# Minibinder variants against gluconate 5-dehydrogenase

The starting design is a 64-residue minibinder that rests a helix and a β-strand against gluconate 5-dehydrogenase from Pseudomonadota. All structures and outcomes here come from computation, and no assay stands behind them.

Target sequence: MQNTYLPPGLAPFSLLGKRALITGATRGIGQALAIGLAQAGAQVIVAGRQRAALQEVVQQLNNWGEHPEMLLLDVQDPASIETAFATLAGKPLDILINNAGIERLCPSLEVDETLWDSIVGTNLKGAFFCAQAAARLMVKQGSGSIINLCSLTSEVGVRGLPPTARQNQGWRA

Starting design: MSEELKEQKKALIPILKLAYEKHPEDDTVAEIEIFDGDDDDEDDEDFIDDYAPGYHRTRIRFVN

A model of the two together, with the target as the first chain:
């Protein structure tokens, strides 16, 4: 398995019996985490806006995951969030990877403050309501983990330097 | 934090770490929020909106 996301030394049953929902799971880091959780034994539920893209990810997860599922979810639509989490009720939800709606702002020389506030506000709102919905399930279970993925740009406002400049120094906490 | 949640966290952190190492183009920070009703045991649901009992927040920043 040349493209494994299972850390060396971590047993492939470390998350056996756990159900994990990943939002924004059809590409990038969200897809990588879906694969890693499945390779560790979790049942993965991949969520996103596009059925065809979700189907491709589920097909890949069938190599490792136990009965992977897909979930249509638009985190910028409160009705979509409510509908999606209603389908999850009645079964345990152990892990949420909250990646969709997390701001992916690529710095643009033309982004003004109004556009910035709109994008950040909408993305944070969607992420909050997904976390809230998951937390409500997890409180009834008495356990659970929510992992929020945040952009450094949204945390510190605007990237002051392009990634090339930072690559010479490595990333810092 | 229950022992089961401790074991779950022990698996999640390395999985996150490896995924970020393989995706150096991502400029994201992971924050882990853990709900453990066994820790705080206050049993009612009216605090779930913001900071549930047993809420434990861990911020993890991955360096590429």
């Amino acid at each position: 398995m040349q493209n494994t996301y299972l850390p060396p030394g971590l047993a492939p049953f470390s998350l056996l019996g756990k159900r994990a929902l990943i939002t924004g799971a059809t590409r990038g880091i969200g897809q990588a985490l879906a694969i890693g959780l499945a390779q560790a034994g979790a049942q993965v539920i991949v969520a996103g806006r596009q059925r065809a893209a979700l189907q491709e990810v589920v097909q890949q997860l069938n190599n490792w995951g136990e009965h992977p599922e897909m979930l249509l979810l638009d985190v910028q639509d409160p009705a979509s969030i409510e509908t999606a989490f209603a389908t999850l009720a009645g079964k345990p939800l152990d892990i949420l990877i909250n990646n969709a709606g997390i701001e992916r702002l690529c710095p643009s020389l033309e982004v003004d403050e109004t556009l910035w506030d709109s994008i950040v506000g909408t993305n944070l709102k969607g992420a909050f309501f997904c976390a809230q919905a998951a937390a409500r399930l997890m409180v009834k279970q008495g356990s659970g983990s929510i992992i929020n993925l945040c952009s450094l740009t949204s945390e510190v406002g605007v990237r002051g330097l392009p990634p090339t400049a930072r690559q010479n120094q490595g990333w810092r906490a | 934090m229950s022992e089961e949640l401790k074991e779950q966290k022990k698996a999640l952190i390395p999985i996150l770490k490896l995924a970020y190492e393989k995706h150096p183009e991502d400029d994201t920070v992971a924050e882990i929020e853990i709900f453990d009703g066994d820790d705080d045991d206050e049993d009612d649901e009216d605090f779930i909106d913001d900071y549930a009992p047993g809420y434990h927040r861990t911020r993890i920043r991955f360096v590429n």

The binder's first strand runs alongside the target's Gly144 to Cys150, joined to it by backbone hydrogen bonds. On the binder's helix, Leu12, Ile15, Leu16 and Ala19 cover a hydrophobic surface that includes the target's Pro7, Leu10, Leu33, Ile95 and Ile147. The loop between helix and strand passes over the target's Ile29. Each variant is made from the working design, meaning the best so far, and is compared with it.

## Asp36Asn

The binder's Asp36, at the end of the first strand, only grazes the target's Gly142. Predicted affinity is essentially unchanged with asparagine, and the change is not kept. The contact stays just as faint, so the charge here seems to matter little.

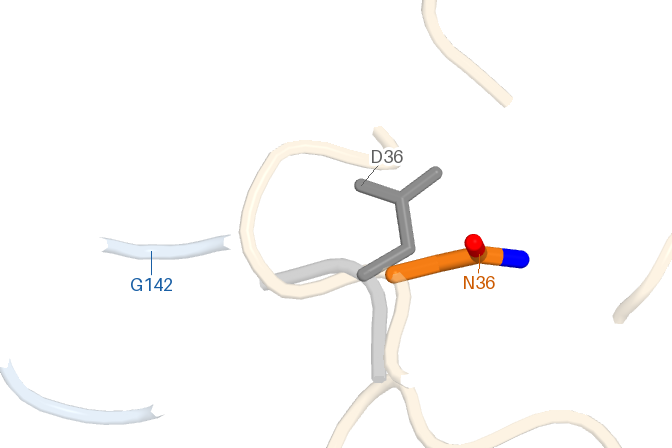
Asp36Asn beside the target's Gly142, with the old side chain gray, the new one orange and target residues blue. Each close-up shows one of several predicted models, with close polar atoms joined by dashes; the text follows the consensus of the predictions, so the two can differ.

## Glu4Gln, Gln8Lys and Tyr20Met

On the binder's helix, Glu4 forms a salt bridge with the target's Lys18, Gln8 hydrogen-bonds to its Ser145 and Asp94 backbone, and Tyr20 leans on its Ile29. The calculation is indifferent to the trio, which is set aside. Gln4 and Lys8 lose those polar bonds, while Met20 still meets Ile29. The bonds may be dispensable, although small gains elsewhere could mask their loss.

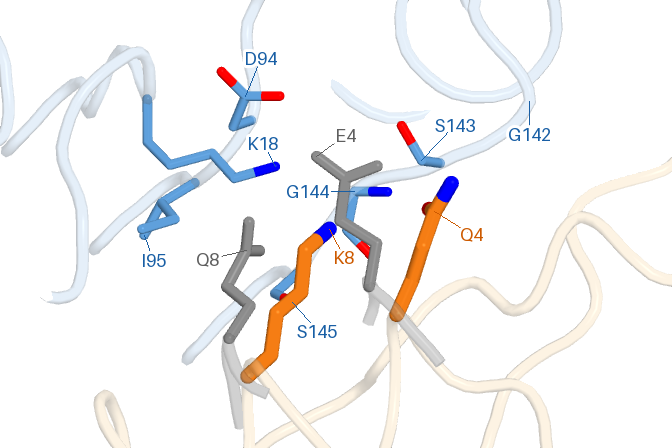
Gln8Lys and Glu4Gln, with target residues including Lys18, Asp94, Ile95 and Ser145.

## Val29Phe

The binder's Val29, early in the first strand, bonds through its backbone to the target's Cys150 and touches its Leu152. Predicted affinity rises with phenylalanine, and this variant becomes the working design. Phe29 keeps both interactions and also lies against Cys150, as the binder shifts and its Asp27 loses a salt bridge to the target's Arg159. The larger ring probably buries more nonpolar surface at this end of the paired strands.

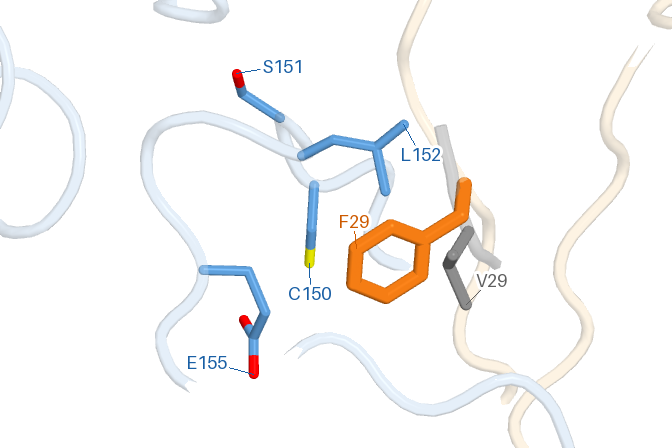
Val29Phe with the target's Cys150, Ser151, Leu152 and Glu155.

## Glu33Leu

Midway along the binder's strand, Glu33 shares a backbone hydrogen bond with the target's Ile146. Leucine is disfavored by the calculation and is dropped. Leu33 keeps the bond and adds side-chain contact with Ile146, but the binder's His23 and Asp26 let go of the target's Tyr5 and Ile29, respectively. Those distant losses may outweigh the local gain.

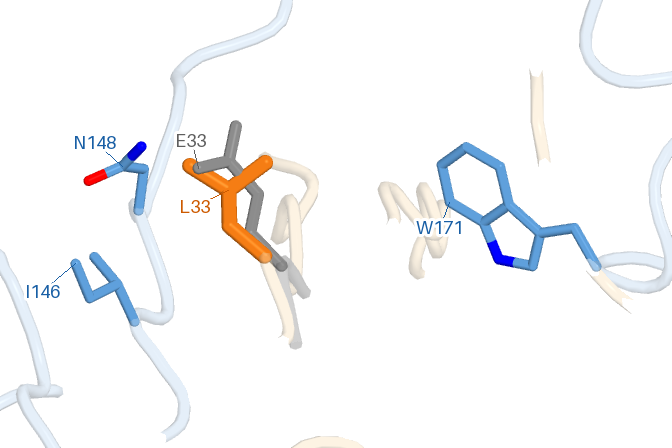
Glu33Leu with the target's Ile146, Asn148 and Trp171.

## Asp26Thr

Asp26, in the binder's loop after the helix, rests against the target's Ile29. Threonine leaves predicted affinity about level, so aspartate stays. Thr26 makes the same contact, which suggests that it does not depend on a negative charge.

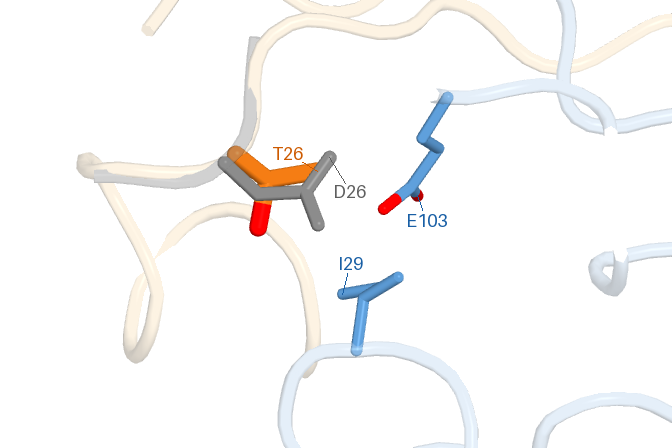
Asp26Thr with the target's Ile29 and Glu103.

## Ile34Arg

The binder's strand residue Ile34 has only glancing contact with the target's Gly144 and Ser145. With arginine, predicted affinity falls, and the change is discarded. Arg34 is no more engaged, and the binder moves: its Glu33 gains a hydrogen bond to the target's Asn148, while its Gln8 and Gly37 lose theirs to the target's Asp94 and Gly142. Isoleucine, a β-branched residue well suited to strands, may help hold the binder in shape.

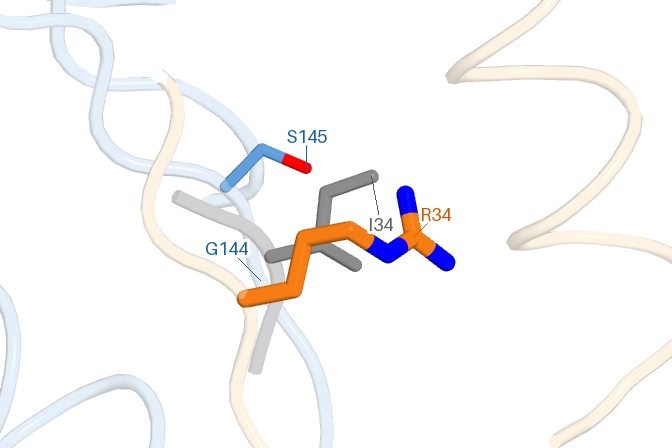
Ile34Arg with the target's Gly144 and Ser145.

## Phe29Leu, Asp50Leu and Arg57Ala

The binder's Phe29 covers the target's Cys150 and Leu152, whereas Asp50 in a loop and Arg57 in the second strand make no lasting contact. Together the changes are strongly disfavored by the calculation, and none is retained. In a shifted complex, Leu29 keeps only the backbone bond to Cys150, and Leu50 and Ala57 remain unengaged. Losing the ring is a plausible cause, but the other changes could also disturb the binder's fold.

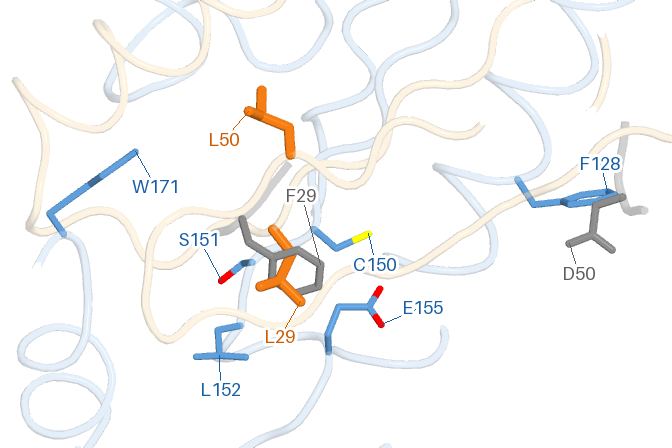
Phe29Leu and Asp50Leu, with target residues including Phe128, Cys150, Leu152 and Trp171.

## Leu12Ala

Leu12 reaches from the binder's helix to the target's Ile95 and Ile147. Predicted affinity falls sharply with alanine, so leucine remains. The variant cannot be placed on the target with confidence. Alanine suits a helix but is much shorter, and it probably leaves a cavity in the hydrophobic center of the interface.

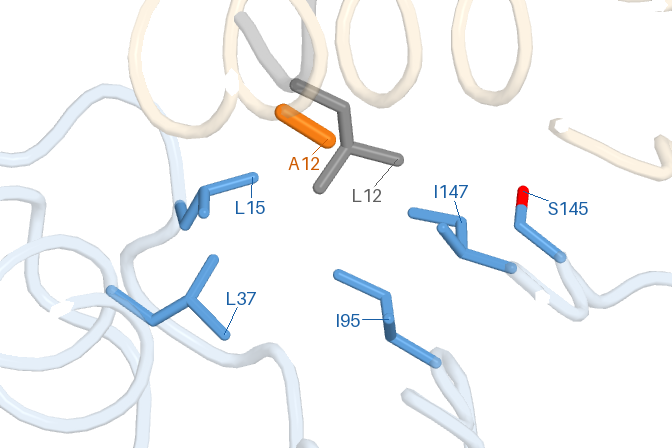
Leu12Ala with the target's Leu15, Leu37, Ile95, Ser145 and Ile147.

## Pro14Ala, Leu18Arg and Phe29Leu

On the binder's helix, Pro14 touches the target's Pro7 and Leu18 lies along its Tyr5, Leu6 and Pro7; on the strand, Phe29 meets its Cys150 and Leu152. The calculation disfavors this combination, and the working design stands. The binder repositions, with Ala14 still on Pro7 and Arg18 against Tyr5, Pro7 and Pro8. Leu29 keeps its backbone bond but trades the side-chain contacts for the target's Trp171. Both variants containing Phe29Leu fare worse, which points to the ring without isolating it.

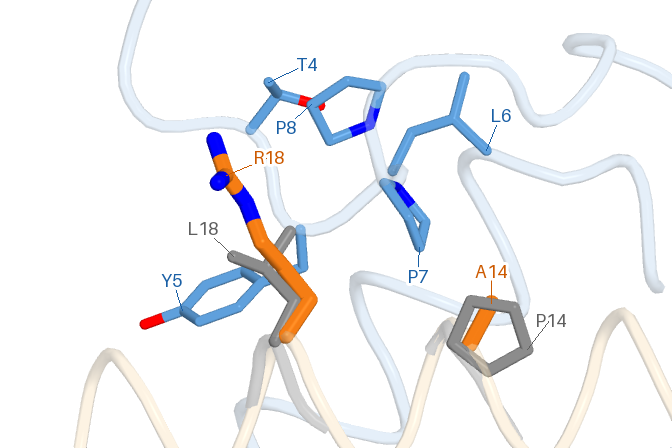
Leu18Arg and Pro14Ala beside the target's Thr4 to Pro8.

## Glu31Asp

The binder's Glu31 pairs with the target's Asn148 through the strand backbone. Shortening it to aspartate makes no appreciable difference to predicted affinity and is not carried forward. The bond survives some movement of the binder, as might be expected of an interaction that needs no particular side chain.

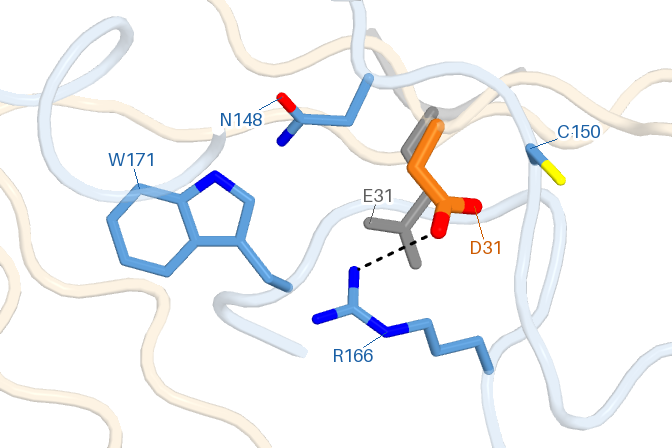
Glu31Asp with the target's Asn148, Cys150, Arg166 and Trp171.

## Ile15Arg, Glu31Asp and His56Met

The binder's Ile15 nestles among the target's Pro7, Leu10, Gly36 and Leu37. Glu31 bonds to the target's Asn148 backbone, and His56 in the second strand has no stable partner on the target. Predicted affinity falls steeply, and all three changes are discarded. No reliable binding arrangement emerges. Since Glu31Asp is neutral alone, the likeliest cause is arginine's charge in a nonpolar pocket, although His56Met may contribute.

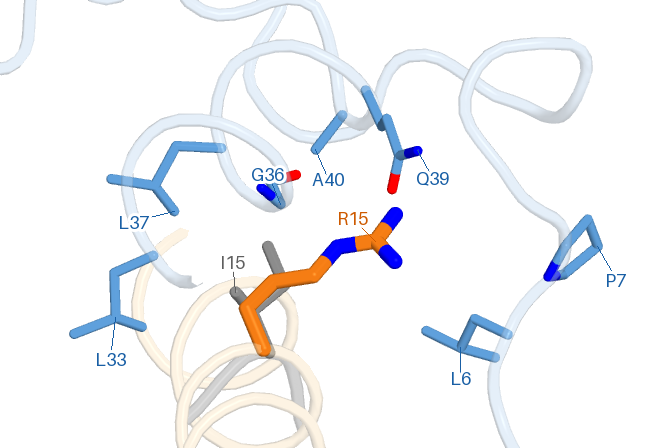
Ile15Arg, with target residues including Pro7, Leu33, Gly36 and Leu37.

## Ala30Val

Ala30 on the binder's strand lightly brushes the target's Ile147, Asn148 and Leu149. Valine is disfavored by the calculation and goes no further. Val30 only skims Cys150, and the displaced binder loses the Gln8 bond to the target's Asp94 and the Asp26 contact with its Ile29. There may be too little room here for a branched side chain.

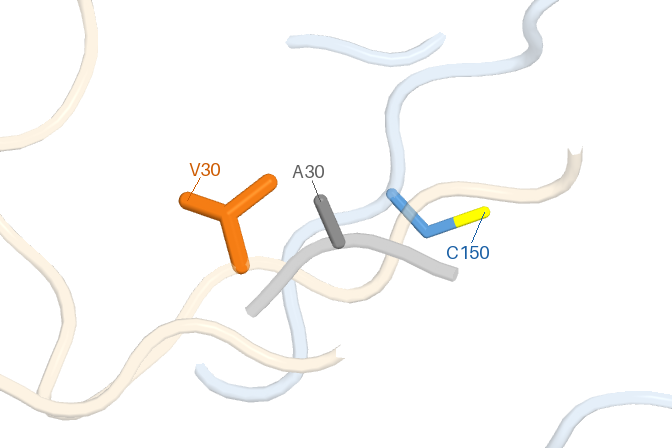
Ala30Val near the target's Cys150, with the old binder superposed on the new pose.

## Leu18Arg, Tyr20His and Asp27Ile

The binder's Leu18 lies along the target's Tyr5 to Pro7, and Tyr20 meets its Ile29. The binder's loop residue Asp27 makes only faint contact with the target's Cys150 to Leu152. This set is favored by the calculation and becomes the working design.

As the binder resettles, Ile27 lies against the target's Ile29 and Leu149, and the binder's Thr28 gains a backbone bond to Cys150. Arg18 has no persistent contact, and His20 scarcely reaches Ile29. Replacing a carboxylate with a hydrophobic side chain between two aliphatic residues is an attractive explanation, but this variant cannot apportion the credit.

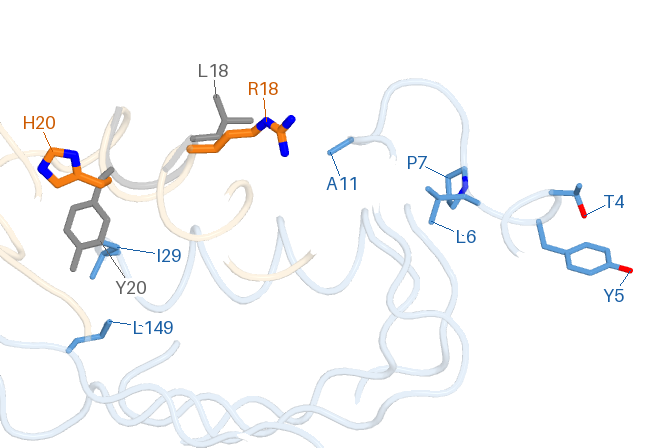
Leu18Arg and Tyr20His, with target residues including Tyr5, Pro7, Ile29 and Leu149.

## Asp26Leu

The binder's Asp26 now both touches the target's Ile29 and hydrogen-bonds to its backbone. The calculation has no clear preference for leucine, and aspartate is retained. Leu26 turns to the target's Leu105, while the binder's Glu25 takes over the backbone bond. As with threonine, the position appears tolerant, here perhaps because a neighbor compensates.

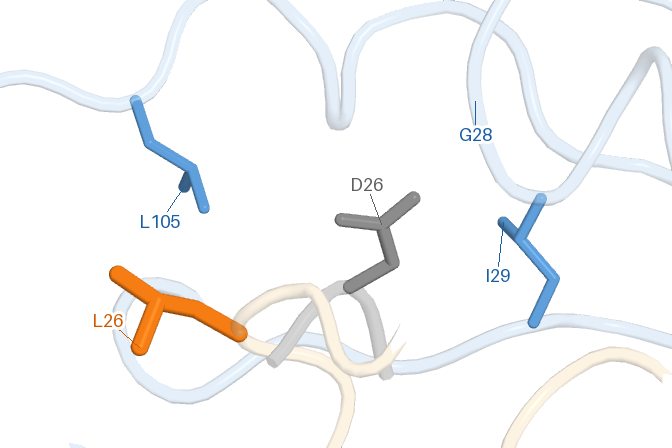
Asp26Leu with the target's Gly28, Ile29 and Leu105.

## Phe35Tyr

Near the end of the binder's strand, Phe35 contacts the target's Met138 and Ile146 and bonds to its Gly144 backbone. Tyrosine raises predicted affinity and joins the working design. Tyr35 retains Met138 and the backbone bond, and exchanges Ile146 for Val139, Gly142 and Ser143. No hydrogen bond from the hydroxyl is evident, so the gain may come from a better fit where the target's helix gives way to a more polar turn.

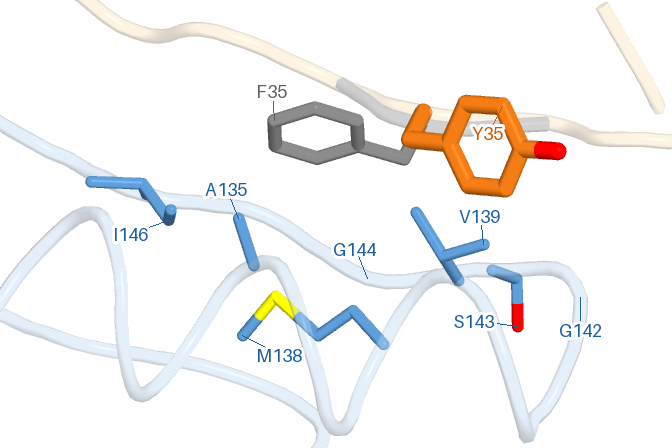
Phe35Tyr, with target residues including Met138, Val139, Gly142, Ser143 and Ile146.

## His20Tyr

His20 on the binder's helix is in marginal contact with the target's Ile29. Restoring the original tyrosine lowers predicted affinity, so histidine stays. Tyr20 is just as marginal, while the binder's Pro14 and Gly37 lose their hold on the target's Pro7 and Gly142. Histidine may therefore account for part of the earlier three-change gain, though the local contacts do not show why.

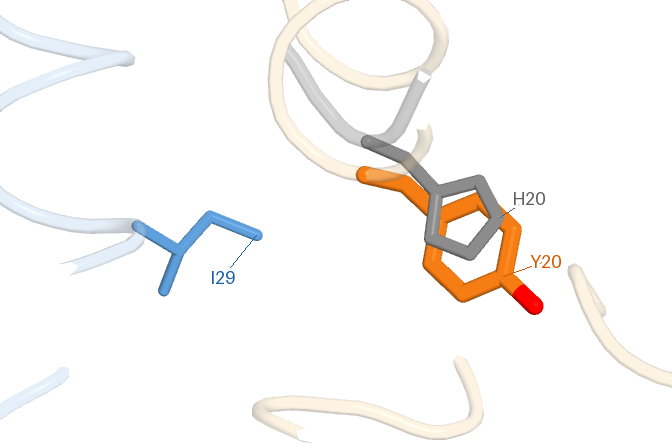
His20Tyr beside the target's Ile29.

## Asp41Gly

Asp41 belongs to an acidic binder loop and makes no consistent contact with the target. Predicted affinity holds steady with glycine, which is not adopted. Gly41 is likewise unengaged, and the position probably lies too far from the interface to matter.

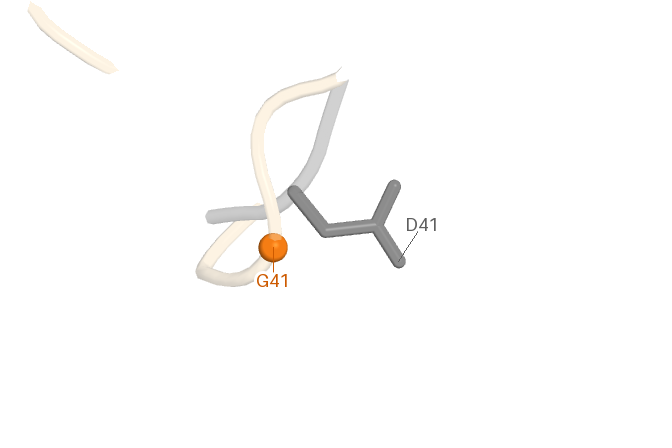
Asp41Gly, with no target residue near enough to be drawn.

## The resulting design

The best design overall carries Leu18Arg, Tyr20His, Asp27Ile, Val29Phe and Phe35Tyr. Its predicted affinity is far higher than that of the starting design, and its interface is modelled with confidence. In this complex the binder's Arg18 does reach the target, lying against Tyr5 and Pro7 and hydrogen-bonding to the Thr4 backbone.

Final design: MSEELKEQKKALIPILKRAHEKHPEDITFAEIEIYDGDDDDEDDEDFIDDYAPGYHRTRIRFVN

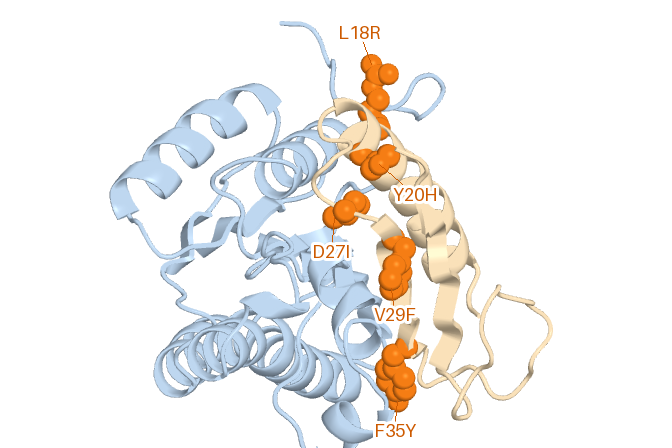
The whole final complex, with the target pale blue, the binder pale orange and side chains that differ from the start as orange spheres.

## What the target wants from a binder

The predictions favor a strand that pairs with the target's backbone from Gly142 to Cys150, with an aromatic residue near each end: the binder's Phe29 against Cys150, and its Tyr35 against Met138 and Val139. Alongside, they favor a hydrophobic helix face, with the binder's Leu12 on the target's Ile95, Ile15 among its Pro7, Leu10 and Leu37, and Leu16 on its Leu33 and Ile147. The binder's His20 is preferred to tyrosine, and its Ile27 appears to suit the target's Ile29 and Leu149, although that change is never tested alone.

Binder positions 26, 31, 36 and 41 accept the substitutions tried, with no predicted gain. The predictions argue most strongly against shrinking Leu12 and, on evidence from combined changes, against a charge at binder position 15 or loss of the ring at 29. They also disfavor valine at binder position 30, leucine at 33 and arginine at 34, each of which coincides with lost contacts elsewhere in the interface.